# A minibinder against carbamoyl-phosphate synthase

A phenylalanine juts from a helix on this target, with arginines on either side of it. A binder approaching here meets a greasy ring and a cluster of positive charges at the same time. The protein is the glutamine-hydrolyzing carbamoyl-phosphate synthase of Eubacteriales, possibly just one domain of it.

Target sequence: MGIAKTFPDALYKGIIATGIKLPKKGGAILMTVRDTDKPELIQLAEEFEKLGFELYATGKTANMLNNQGIATNAVKKIGEGEPNLLDLIESGKISLIINTPTKGRKPERDGFKIRRKAVEMSIPCLTSLDTARAVLECIKLGKNEKDLGVLDLSVFNN

The starting design is a helical minibinder of 63 residues: DHQMRINLVMFIIDDYQDLKDNGADPEFLKEMEELGLILSQAPDVKKAAKEMFDFIEKYLDKQ

Predicted complex (target, then binder):
């Protein structure tokens, strides 16, 4: 589509040229992913933990990761009382958010609220595990934000 | 400043795709794309972010 070609292409060129802010090692990562992504997340979370990142996740995700021996702090979802994941993001503790939205038949408000808060707090928020893998690989190679400017999305399968 | 602009651009791309994948109205998506191109380059990135957030939230409130 001409509109999709114009819109994503223009914005992607801006992202590639300026890079994504890499979290420093030893920082904290918040993960809230849909159920179908949970198995793939195990591998990513293990690698982030080995690099020294502190991990936070919502209930079922945190339980799954802890059952796999991956130390993960549980955090409440929006609407499950306080403190919840928005309070955690607002605290300034989180340096990277991985939020994969639930696919359904209508837009989801919780995902919007999370991504909005991330922009307000200047925290990178990744919405696919492919992007999270690319960030992880860049961290493992010792790259910084400027080096990410040459990383295109071609490292993702699809 | 600069980091916030990068984050805003990422937000616009990601939320556009999420809304599209979850069946948002084509007319809304077209308006969002047009506004997103303008706001991604606006000189006041904090104001631009708020405008985009309000635009999306108003749509979600109607759903």

Every structure and outcome here is computed, with effects judged from modelled interfaces and nothing measured. All changes are made in the binder, and each variant is compared with the parent sequence, meaning the best design up to that point.

At the start, the binder's helices 1 and 3 meet the target's Phe112, Arg115, Arg116 and Val119, while helix 2 reaches the target's Ile3 and Phe7.

## The edges of the interface

Could phenylalanine in place of Lys30, with glutamine in place of Glu33, cost the binder some of its grip?

Prediction: no, the grip stays as before. Neither residue at position 30 keeps in touch with the target. Glu33 rests against the target's Ile3 and Phe7, and glutamine gives that up, which suggests the contact is worth little. The parent sequence stays.

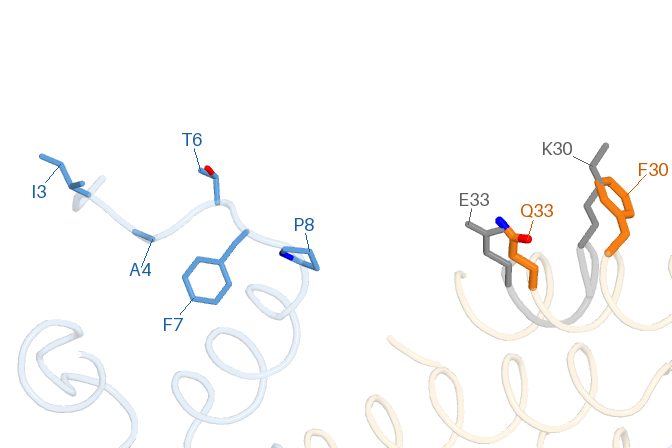
Gln33 and Phe30 are shown with the target's Ile3 and Phe7, with old side chains in gray, new ones in orange and target residues in blue. In every panel, a dashed line is a polar contact in that particular model; a bond that most other predictions lack is treated as absent in the text.

Is the variant with tryptophan in place of Ile12 predicted to be the better binder?

Prediction: no, it is worse. Ile12 lies against the target's Phe7, whereas the tryptophan cannot be placed with confidence. Its double ring may be too bulky, though an uncertain structure cannot settle that.

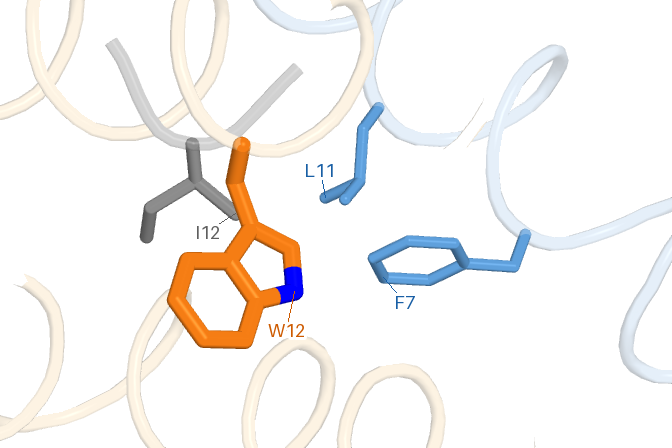
Tryptophan in place of Ile12 is shown with the target's Phe7 and Leu11.

Does alanine in place of Leu19, with asparagine in place of Glu57, render the binder less effective?

Prediction: no, it is about equally effective. Alanine loses the leucine's contact with the target's Pro107. Asn57 still touches the target's Phe112 but lacks the charge for Glu57's salt bridge to Arg116. New hydrogen bonds from the binder's His2 to the target's Thr18 and Gly19 may offset these losses. Neither change is kept.

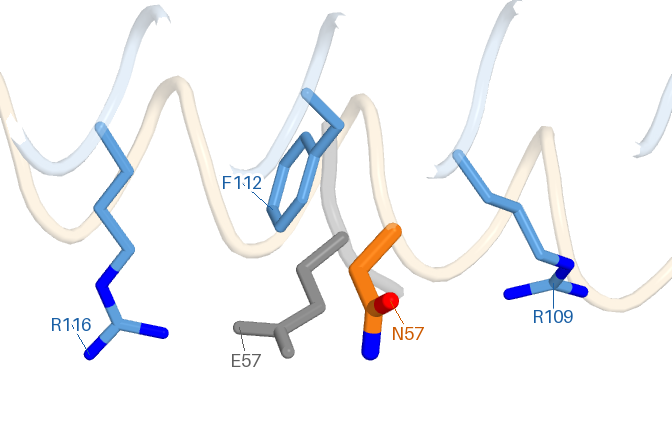
Asparagine in place of Glu57 is shown with the target's Arg109, Phe112 and Arg116.

Does proline in place of Glu33 strengthen the binder's hold?

Prediction: no, binding stays roughly where it was. Position 33 again lets go of the target's Ile3 and Phe7, and the binder's Leu37 also leaves Phe7. Helix 2 seems to contribute little here, and the parent sequence stands.

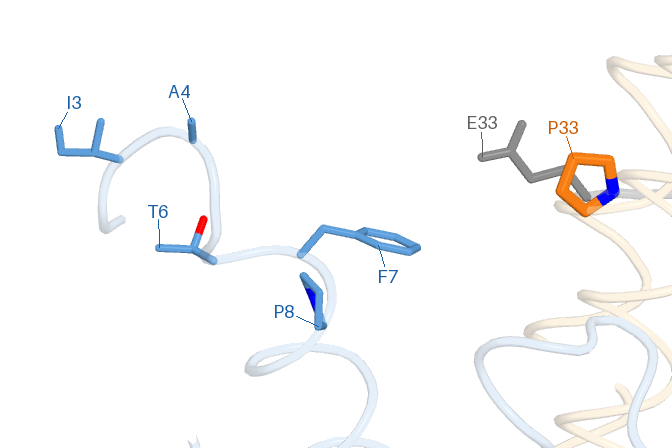
Proline in place of Glu33 is shown with the target's Ile3, Phe7 and Pro8.

## The face around the target's Phe112 and Arg115

What is the expected outcome of threonine in place of Asp15?

Prediction: binding is likely much improved. Asp15 forms a salt bridge with the target's Arg115, and threonine offers a neutral hydrogen bond instead. The binder's Asp18 already pairs with that arginine, and Asp14 is next door, so removing a charge may relieve a crowded acidic patch. The binder's Leu19 and Asn22 also settle against the target's Glu108, although Asp18 now lies near that like charge. This variant becomes the parent sequence.

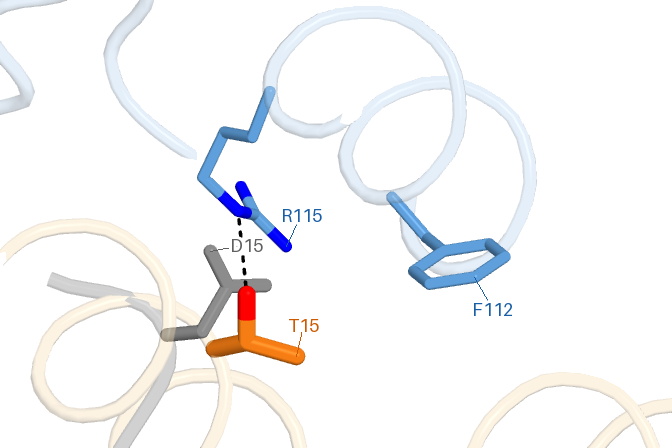
Threonine in place of Asp15 is shown with the target's Phe112 and Arg115.

Does phenylalanine in place of Tyr16 weaken or strengthen the association?

Prediction: it does neither. Neither ring makes lasting contact with the target, so the tyrosine's hydroxyl appears to have no job at the interface. The change is not kept.

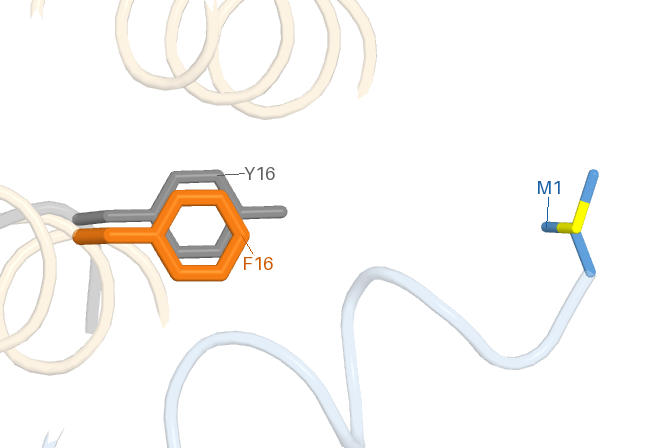
Phenylalanine in place of Tyr16 is shown with the target's Met1.

Could glutamate in place of Phe11, with histidine in place of Leu60, cost the binder some of its grip?

Prediction: yes, the grip loosens greatly. Phe11 nestles among the target's Phe112, Arg115, Arg116 and Val119, and glutamate reaches only Arg115 and Val119. His60 keeps the leucine's contacts and adds a hydrogen bond to the target's Glu108, while the binder's Asp61 loses its salt bridge to Arg109. Trading a well-surrounded ring for a charge is the likelier culprit, but the two changes cannot be separated.

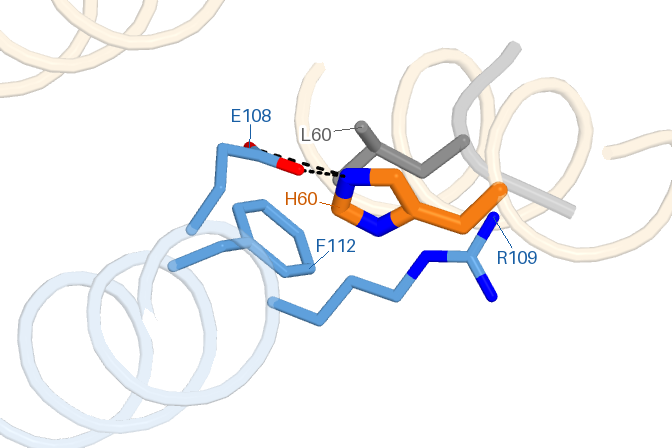
Histidine in place of Leu60 is shown with the target's Glu108, Arg109 and Phe112.

Is the variant with threonine in place of Phe53 predicted to be the better binder?

Prediction: no, it is far worse. From helix 3, Phe53 spans the target's Arg116, Val119 and Glu120, while threonine touches only Arg116. Long charged side chains have greasy stems, and a broad ring probably covers them in a way that a short polar residue cannot.

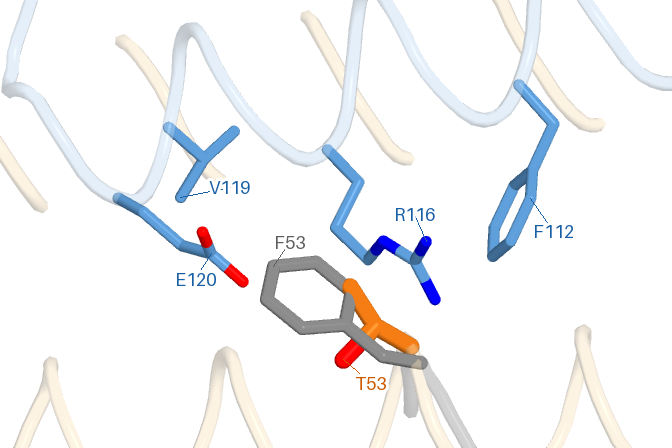
Threonine in place of Phe53 is shown with the target's Phe112, Arg116, Val119 and Glu120.

Does glutamine in place of Met4, with glutamate in place of Asp18, render the binder less effective?

Prediction: yes, much less effective. Met4's nonpolar contact with the target's Val119 becomes a hydrogen bond to that residue's backbone. Glu18 keeps the salt bridge to the target's Arg115 but now presses against Pro101 and the negatively charged Glu108. The binder's Asn22 also switches its hydrogen bond from the target's Gly104 to Glu108. Either change could be responsible.

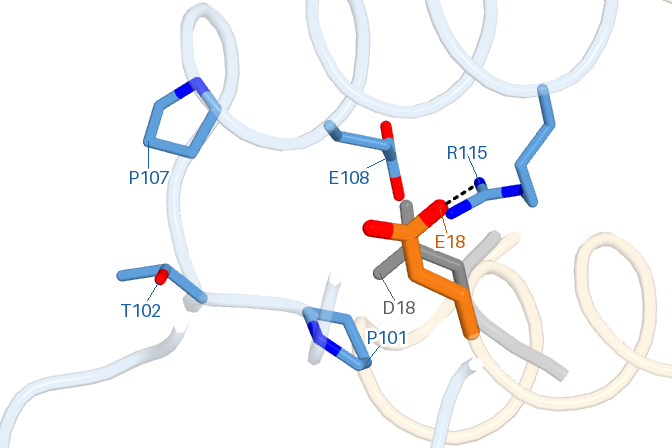
Glutamate in place of Asp18 is shown with the target's Pro101, Glu108 and Arg115.

Does tyrosine in place of Leu19 strengthen the binder's hold?

Prediction: no, binding gets weaker. Both side chains lean on the target's Glu108, but with tyrosine present, the binder's Leu60 loses Glu108 and its Phe53 loses Glu120. Since alanine was tolerated here in an earlier pair of changes, extra bulk may be the problem.

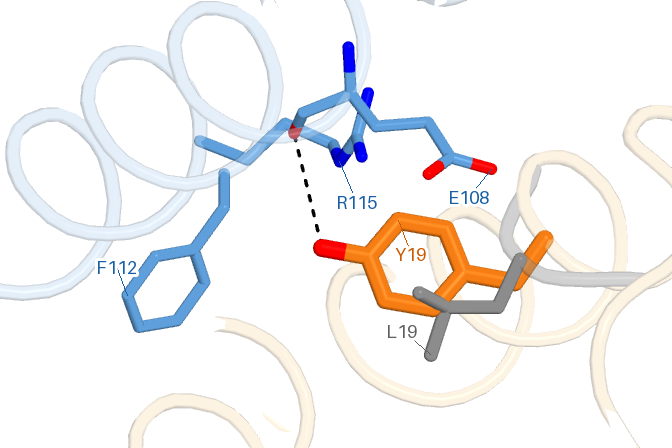
Tyrosine in place of Leu19 is shown with the target's Glu108, Phe112 and Arg115.

What is the expected outcome of proline in place of Glu57?

Prediction: binding is likely impaired. Proline stays against the target's Phe112 and loses the salt bridge to Arg116. The earlier Asn57 variant lost that bridge with no net cost, so proline's tendency to disturb a helix may be the larger factor.

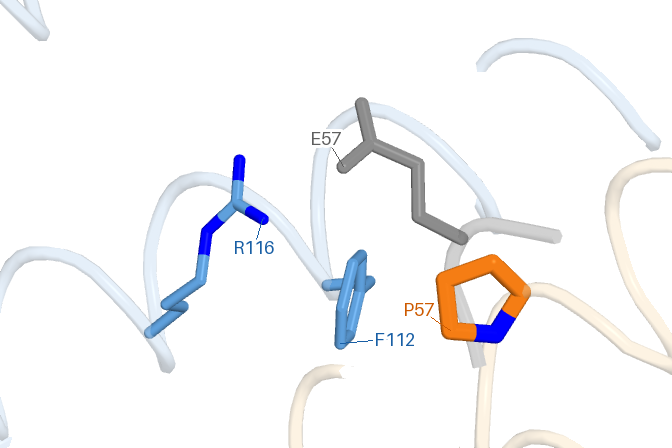
Proline in place of Glu57 is shown with the target's Phe112 and Arg116.

Does arginine in place of Asp14 weaken or strengthen the association?

Prediction: it weakens it greatly. Both residues hydrogen-bond to the target's Thr127, but the arginine also lies against the target's Arg115. Putting two positive charges together plausibly outweighs the preserved bond.

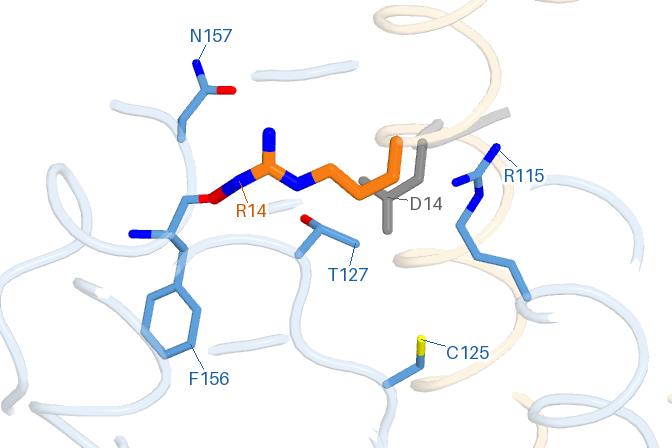
Arginine in place of Asp14 is shown with the target's Arg115, Cys125 and Thr127.

## The hydrophobic patches and flanking loops

Could arginine in place of Val9, with alanine in place of Leu37, cost the binder some of its grip?

Prediction: no, the grip tightens. Val9 touches the target's Ile15 and Leu37 touches its Phe7, while neither replacement holds a contact. The contacts do not explain the gain, and neither change can be credited alone. Both enter the parent sequence.

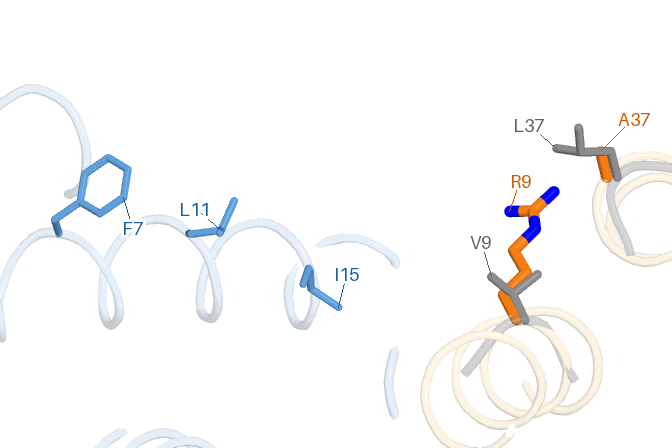
Arginine in place of Val9 and alanine in place of Leu37 are shown with the target's Phe7, Leu11 and Ile15.

Is the variant with leucine in place of Asn7 predicted to be the better binder?

Prediction: yes, it is better. Asn7 only grazes the target's Val119, Ser122, Ile123 and Pro124, whereas leucine sits snugly against the last three. This largely nonpolar stretch of loop probably prefers a hydrocarbon side chain to an amide. Leu7 is carried forward.

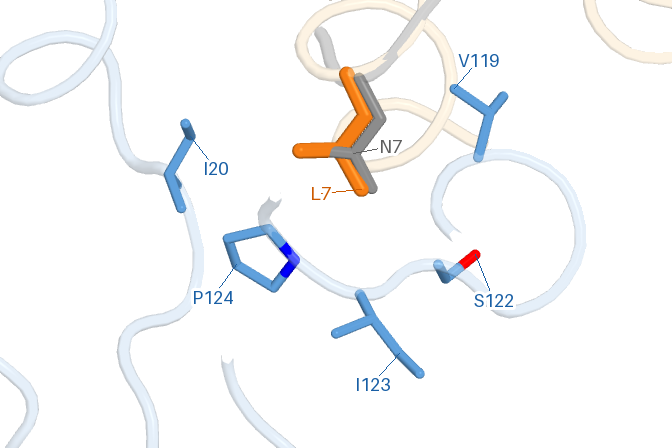
Leucine in place of Asn7 is shown with the target's Val119, Ser122, Ile123 and Pro124.

Does alanine in place of Leu7, with valine in place of Phe53, render the binder less effective?

Prediction: yes, it is less effective. Ala7 touches the target's Val119 but no longer reaches the loop from Ser122 to Pro124. Val53 keeps the target's Arg116 and loses Val119 and Glu120. Both smaller side chains leave surface uncovered, so the cost may be shared.

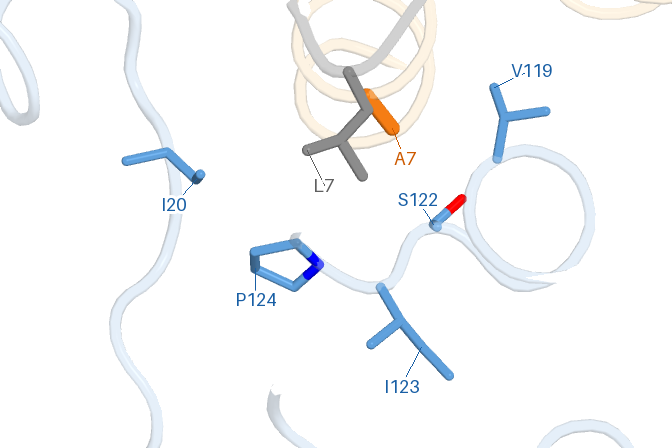
Alanine in place of Leu7 is shown with the target's Val119, Ser122, Ile123 and Pro124.

Does leucine in place of Phe53 strengthen the binder's hold?

Prediction: no, binding gets much weaker. Leucine contacts the target's Phe112 and Arg116 but, like threonine and valine, misses Val119 and Glu120. Being hydrophobic is apparently not enough here without the ring's reach and flat shape.

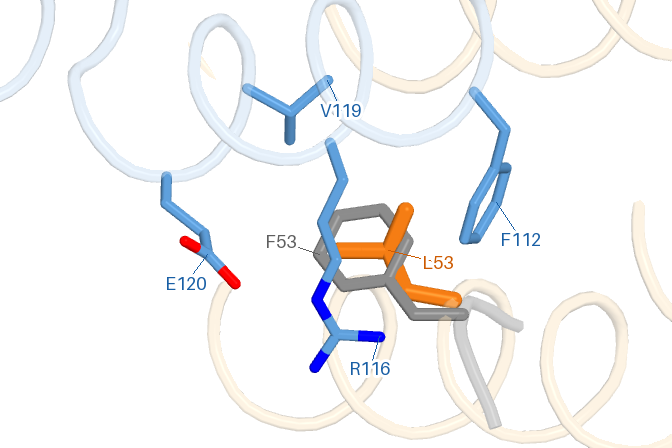
Leucine in place of Phe53 is shown with the target's Phe112, Arg116, Val119 and Glu120.

What is the expected outcome of valine in place of Leu7?

Prediction: binding is likely comparable. Valine keeps the target's Ser122 and Ile123 and trades Pro124 for Val119. Either branched hydrocarbon seems to serve, and the parent sequence retains leucine.

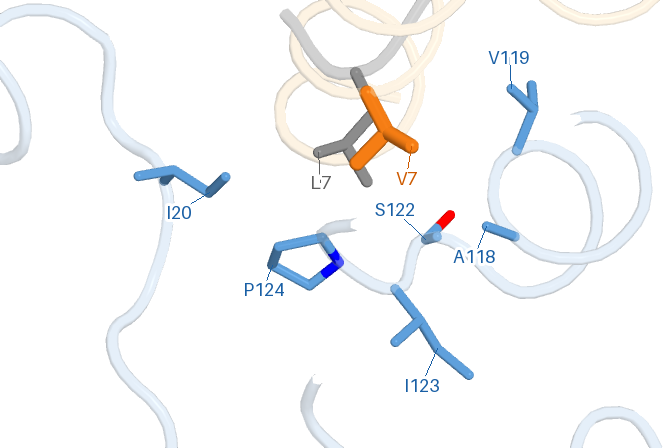
Valine in place of Leu7 is shown with the target's Val119, Ser122, Ile123 and Pro124.

Does serine in place of Asn22 weaken or strengthen the association?

Prediction: it weakens it. Asn22 hydrogen-bonds to the backbone of the target's Gly104 and rests against Glu108. Serine, probably too short to bridge the gap, loses the bond and only brushes Glu108.

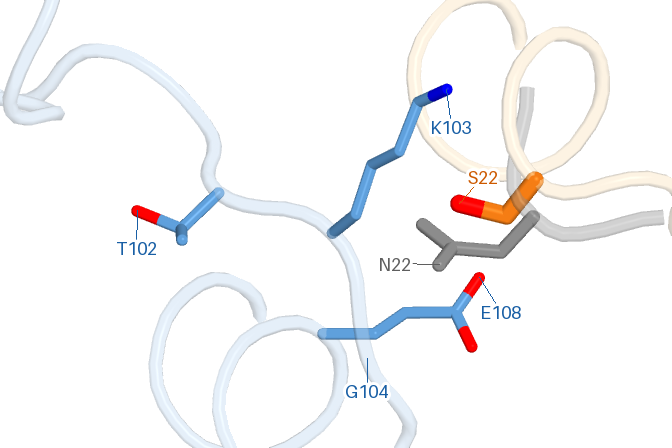
Serine in place of Asn22 is shown with the target's Lys103, Gly104 and Glu108.

## The whole interface

The best design carries leucine in place of Asn7, arginine in place of Val9, threonine in place of Asp15 and alanine in place of Leu37. It is predicted to bind far better than the starting design, and its interface is modelled with confidence.

Final sequence: DHQMRILLRMFIIDTYQDLKDNGADPEFLKEMEELGAILSQAPDVKKAAKEMFDFIEKYLDKQ

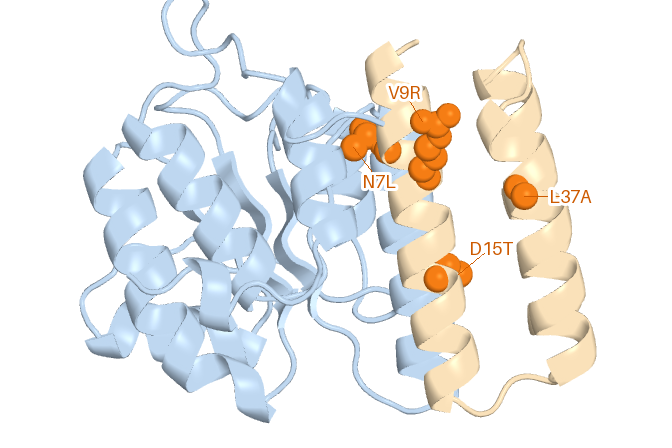
The final complex has the target in pale blue and the binder in pale orange, with side chains that differ from the start as orange spheres.

The predictions favor a binder whose helices 1 and 3 cover the target's helix from Glu108 to Glu120. Position 53 wants phenylalanine across the target's Arg116, Val119 and Glu120. Phe11 lies at the center of the site and looks worth keeping, though it was only changed as part of a pair. Position 7 does well with leucine or valine against the target's Ser122 and Ile123.

Around that core, the favored polar residues are a neutral threonine at position 15 and an aspartate at 18 facing the target's Arg115, an aspartate at 14 for its Thr127, and an asparagine at 22 for its Gly104 backbone. Contacts from helix 2 appear dispensable.

The modelled outcomes argue against a smaller side chain at binder position 53 or 22, a positive charge at 14, tryptophan at 12, tyrosine at 19 and proline at 57.